A phenylalanine set in a loop stands out from an otherwise largely helical site on the target, cyclin dependent kinase 2 interacting protein. A 75-residue minibinder meets this site with two helices.

Target sequence: MKKWESLNDKGFTAANKIVNLKISTQFKNNRLEIECENPTQDSGKLSPHYNEELEMYCTELLEILENMKKIQLKMEKLTSTTKGVCDLETYHSGDGNCKAPLFHTWPTSYFYETSLKLSEMYKEELQLKQTIVQEIAHTADEDLMMVYLSSWLYQPYIENSSKLLLESMLLETGHRPI

Starting binder: SNESPAEKEARRARNEAEIRRLARQFERDFNQLQRLVAMKKADPGSDDLKRQVANKKKVILRIITKYFYMILYVD

All structures, and every gain, loss or neutral effect described here, are computational estimates rather than measurements. Each trial makes one substitution in the incumbent, the best binder so far.

## Trial 1: L72M

Binder Leu72, late in helix 2, rests against target Met75 and Tyr122. Once L72M is made, the binder is predicted to grip about as tightly as the incumbent. Methionine keeps both partners and adds target Leu166, apparently serving as an equivalent hydrophobic group. Leucine stays.

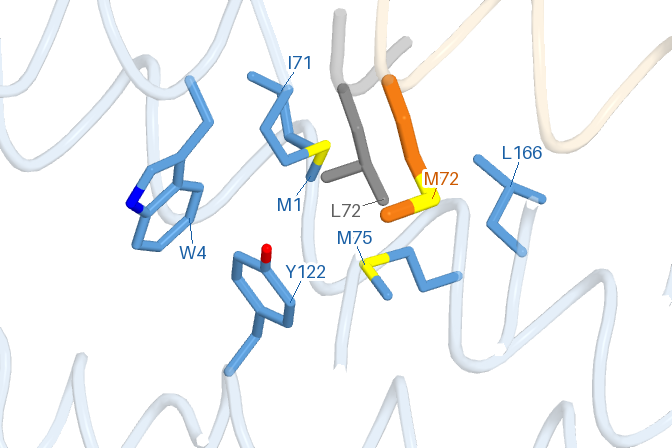
L72M near target Met75, Tyr122 and Leu166, with the old side chain gray, the new one orange and target residues blue. In every panel, a dashed line is a polar contact in that particular model; the description keeps to bonds found in a majority of the models.

## Trial 2: F30M

Binder Phe30, in helix 1, contacts target Val85. F30M has essentially no computed effect and is not kept. Methionine reaches target Thr81 as well as Val85, which suggests that a flexible nonpolar chain can stand in for the ring.

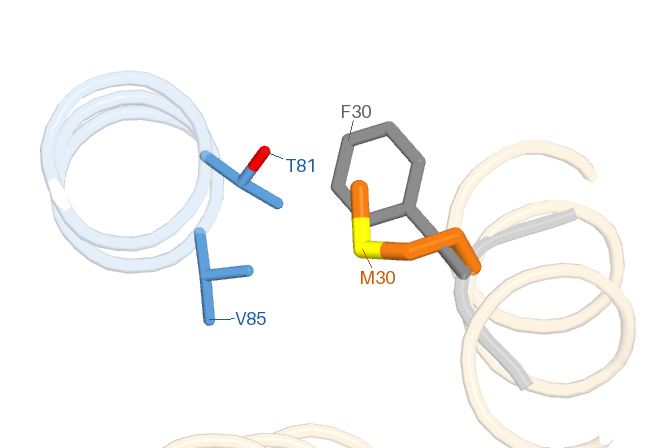
F30M beside target Thr81 and Val85.

## Trial 3: L61R

Binder Leu61, in helix 2, lies against the target's loop residue Phe103 and against Phe111. Predicted binding deteriorates after L61R, so leucine stays. Arginine retains Phe111 and hydrogen bonds to target Thr108 and the Trp106 backbone, but leaves Phe103, and binder Lys57 and Lys58 also lose their loop contacts. The polar bonds probably do not repay the lost packing.

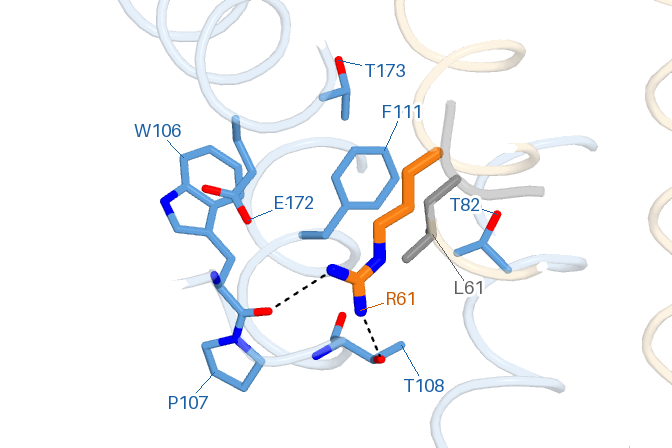
L61R with target Trp106, Thr108 and Phe111.

## Trial 4: Y69V

Binder Tyr69, in helix 2, covers target Leu166 and Leu170. With Y69V, the binder is expected to hold on about as firmly as the incumbent, which stands. Valine keeps both leucines and adds target Ile178, so the ring and hydroxyl appear dispensable.

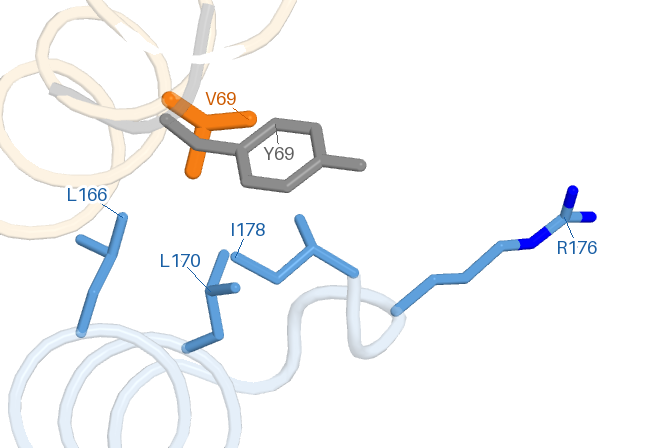
Y69V among target Leu166, Leu170 and Ile178.

## Trial 5: Y67L

Binder Tyr67, in helix 2, meets target Leu78. Y67L is strongly favorable in the predictions and gives a new incumbent. Leucine touches the same partner, while binder Lys57 loses its packing against target Glu89. A compact aliphatic group may fit Leu78 better than a large ring with a polar tip, but the contacts do not explain so large a gain.

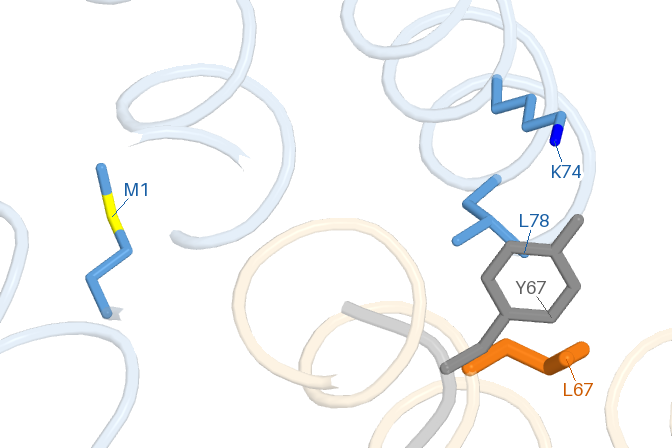
Y67L beside target Lys74 and Leu78.

## Trial 6: R62Q

Binder Arg62, in helix 2, touches target Phe103 and Thr173, hydrogen bonds to the Thr173 backbone, and bonds to target His175 through its own backbone. Modelled binding remains comparable after R62Q, and arginine is retained. Glutamine reproduces all these interactions, so the positive charge seems unnecessary.

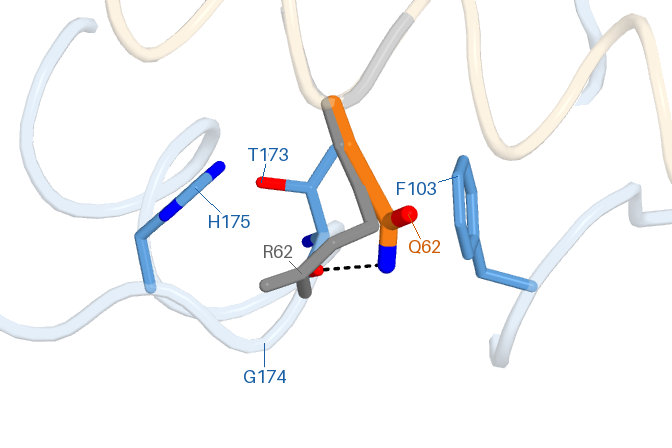
R62Q with target Phe103, Thr173 and His175.

## Trial 7: T65A

Binder Thr65, in helix 2, sits against target Met169, Leu170 and His175. After T65A, the predicted grip roughly matches that of the incumbent, which stays. Alanine touches target Met169 and Thr173, while binder Ile64 and Phe68 pick up target Thr82 and Leu118, respectively. These neighbors may make up for the smaller side chain.

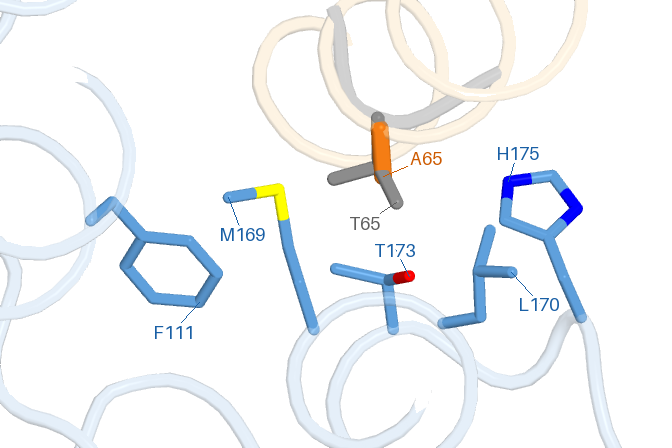
T65A among target Met169, Leu170, Thr173 and His175.

## Trial 8: L33I

Binder Leu33, in helix 1, contacts target Leu88. L33I is computed to be neutral and is set aside. Isoleucine keeps Leu88, which loses binder Phe30 and Gln34 but gains binder Lys57. Moving the side-chain branch seems merely to redistribute the packing.

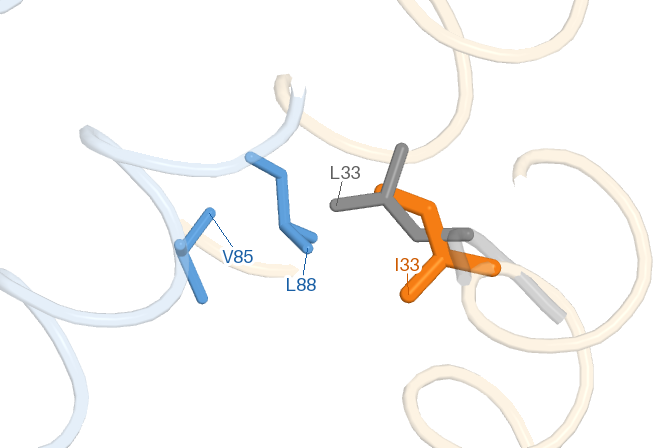
L33I beside target Val85 and Leu88.

## Trial 9: L61R with Leu67 present

In the incumbent carrying Y67L, binder Leu61 still rests on target Phe103 and Phe111. Predicted binding deteriorates sharply after L61R, which is rejected. Arginine keeps Phe111 and forms a salt bridge with target Glu172, but gives up Phe103, and the bridge from binder Lys40 to target Glu89 disappears. Both arginine trials suggest that new polar partners cannot replace a hydrophobic fit against these rings.

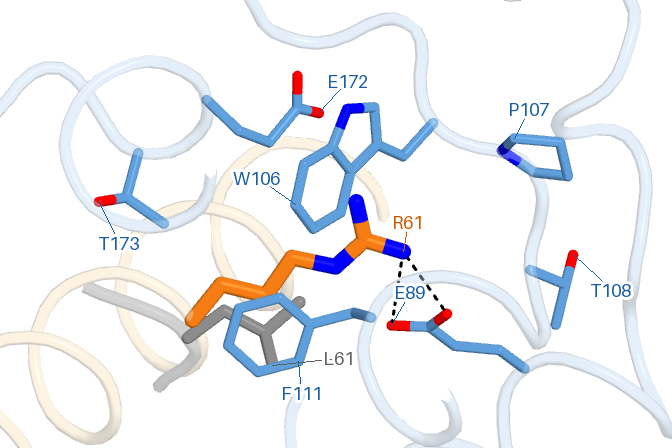
L61R with target Glu89, Phe111 and Glu172.

## Trial 10: A23F

Binder Ala23, in helix 1, makes no consistent contact with the target. Once A23F is made, the binder is predicted to grip more tightly, and it becomes the incumbent. The ring lies against target Lys74 and Leu78, while binder Phe26 gains target Lys77 and Leu78, and binder Phe30 gains target Thr81. Phenylalanine probably fills unused space, where the hydrocarbon stem of a lysine offers a packing surface much as leucine does.

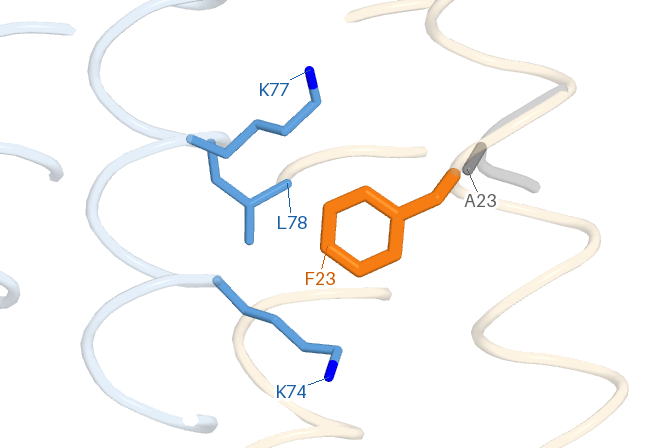
A23F near target Lys74, Lys77 and Leu78.

## Trial 11: I64K

Binder Ile64, in helix 2, nestles among target Leu78, Thr81 and Thr82. I64K is predicted to be highly unfavorable and is discarded. The variant cannot be placed reliably on the target, so its contacts are unknown. A plausible cause is the cost of burying a charge where none of those partners can neutralize it.

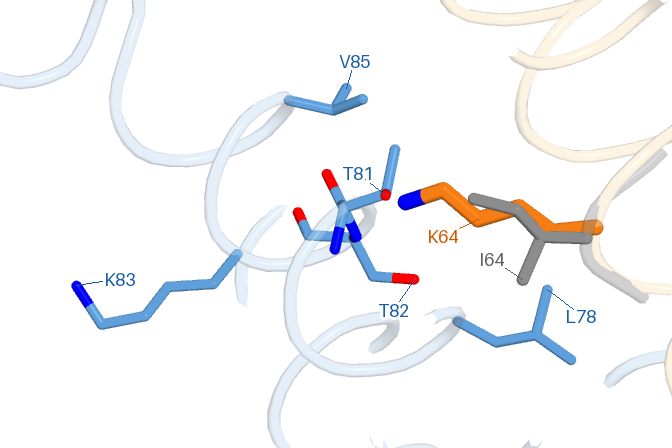
I64K laid onto the earlier design's pose, near target Leu78, Thr81 and Thr82.

## Trial 12: T65A with Phe23 present

Binder Thr65 still contacts target Met169, Leu170 and His175 in the incumbent carrying A23F. Computed binding remains comparable after T65A, and threonine stays. Alanine again touches target Met169 and Thr173, and binder Tyr73 gains target Lys163. The threonine hydroxyl appears to contribute little in either background.

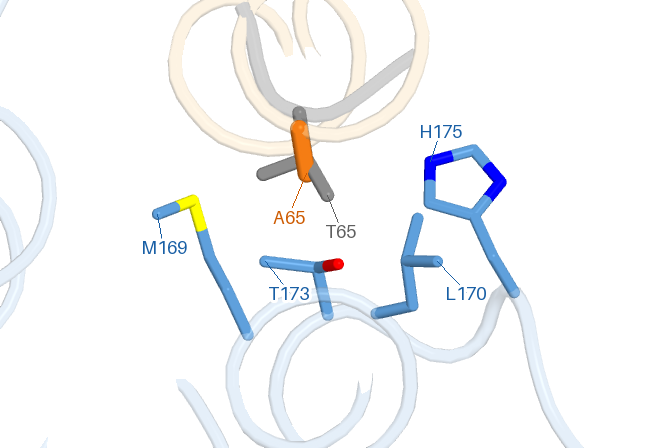
T65A beside target Met169, Leu170, Thr173 and His175.

## Trial 13: T65S

T65S removes only a methyl group from the same binder threonine, next to target Met169, Leu170 and His175. The variant is expected to hold the target about as tightly as the incumbent and is not adopted. Serine trades those contacts for packing and a hydrogen bond with target Thr173. The position seems to accept small side chains whether polar or not.

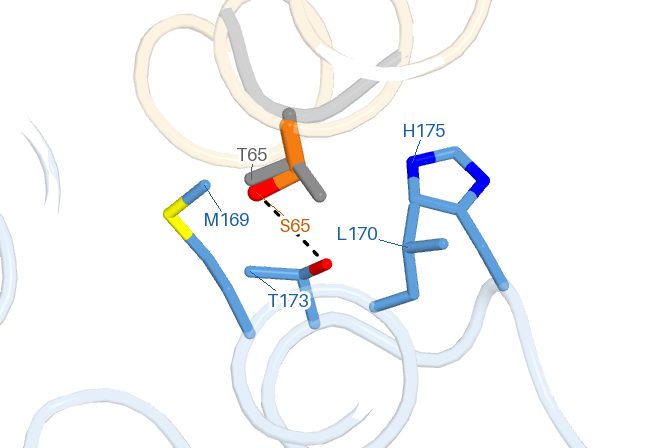
T65S with target Met169, Leu170, Thr173 and His175.

## Trial 14: A54V

Binder Ala54, in helix 2, only grazes target Leu102. A54V has no appreciable predicted effect, so alanine remains. Valine's contact is just as marginal, suggesting that the position is too peripheral for this modest extra bulk to matter.

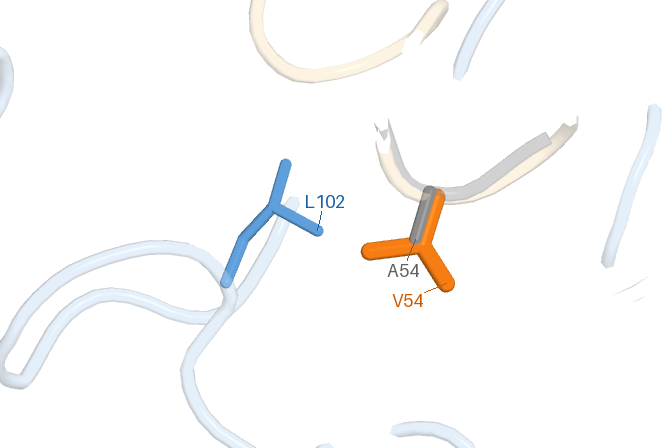
A54V near target Leu102.

## Trial 15: F68V

Binder Phe68, in helix 2, is surrounded by target Met75, Leu78, Ser115, Leu118 and Met169. Modelled binding deteriorates after F68V, and phenylalanine is kept. Of these partners valine retains only Leu78, though it adds target Leu166. Binder Phe23 and Phe26 also lose some contacts, while binder Glu16 forms a salt bridge with target Lys74. Valine is probably too short to fill this largely hydrophobic pocket.

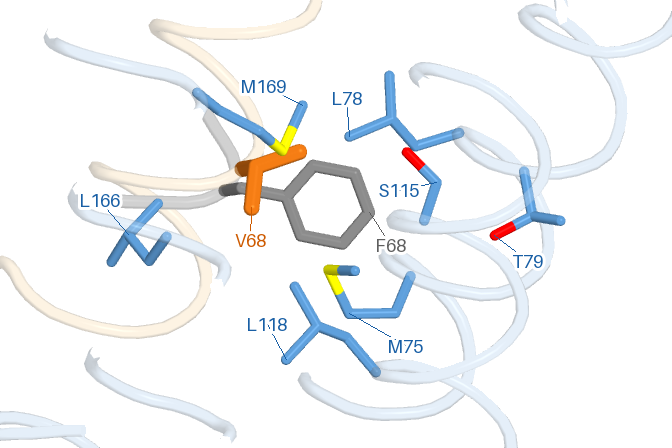
F68V among target Met75, Leu78, Ser115, Leu118 and Met169.

## Trial 16: L72K

Binder Leu72 contacts target Met75 and Tyr122 and, in this incumbent, shares a backbone hydrogen bond with target Trp4. With L72K, the binder is predicted to grip more loosely, so the incumbent stands. Lysine adds hydrogen bonds to Tyr122 and, through its backbone, to target Lys3, but loses Met75. Since methionine was tolerated earlier, the position likely needs nonpolar character more than an exact shape.

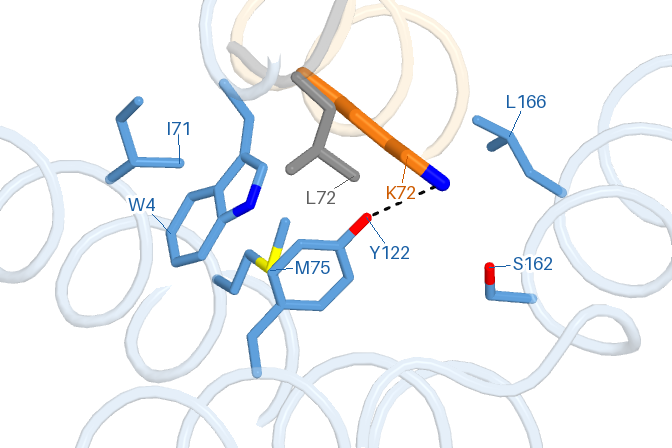
L72K with target Trp4, Met75 and Tyr122.

## Trial 17: E16L

Binder Glu16, in helix 1, touches target Met1 and hydrogen bonds to its backbone. E16L is neutral in the predictions and is not carried forward. Leucine finds no lasting partner, while binder Ile60 and Leu61 gain target Val85. The bond to the end of the target chain is probably exposed and worth little.

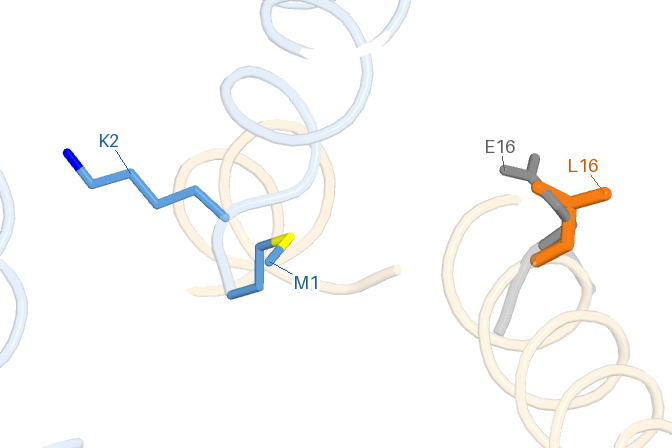
E16L near target Met1 and Lys2.

## Trial 18: F26L

Binder Phe26, in helix 1, spans target Lys77, Leu78 and Thr81. Predicted binding improves after F26L, and the variant becomes the incumbent. Leucine touches only Thr81, binder Phe23 now reaches Lys77, and binder Lys58 loses a hydrogen bond to the backbone of target Leu102. The contacts alone do not account for the gain, although a smaller side chain may ease crowding beside Phe23.

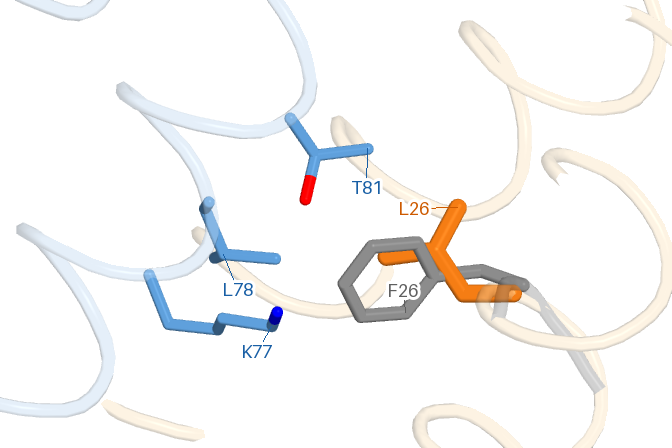
F26L beside target Lys77, Leu78 and Thr81.

## The resulting design and the target's preferences

The best design carries A23F, F26L and Y67L. Its predicted binding is far better than that of the starting binder, and its interface is modelled with confidence.

Final binder: SNESPAEKEARRARNEAEIRRLFRQLERDFNQLQRLVAMKKADPGSDDLKRQVANKKKVILRIITKLFYMILYVD

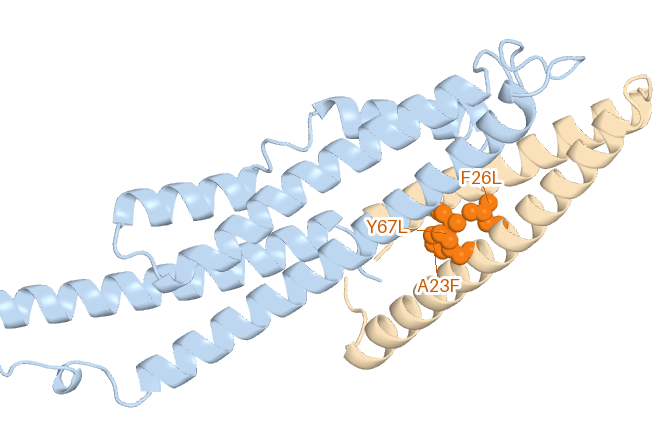
The final complex, with the target pale blue, the binder pale orange and the side chains changed by A23F, F26L and Y67L as orange spheres.

The predictions favor a hydrophobic face on binder helix 2. Leu61 meets target Phe103 and Phe111, Ile64 sits among target Leu78, Thr81 and Thr82, and the large ring of Phe68 fills the pocket lined by target Met75, Leu118 and Met169. Leucine or methionine at binder position 72 covers target Met75 and Tyr122.

Around target Leu78, the preferred size depends on position: phenylalanine is favored over alanine at binder position 23, but leucine over the original aromatics at 26 and especially 67. Binder positions 16, 30, 33, 54, 62, 65 and 69 tolerate the substitutions tried without a clear gain. The predictions argue against shrinking binder Phe68 to valine and against placing a positive charge at binder position 61, 64 or 72, even where it brings a new hydrogen bond or salt bridge.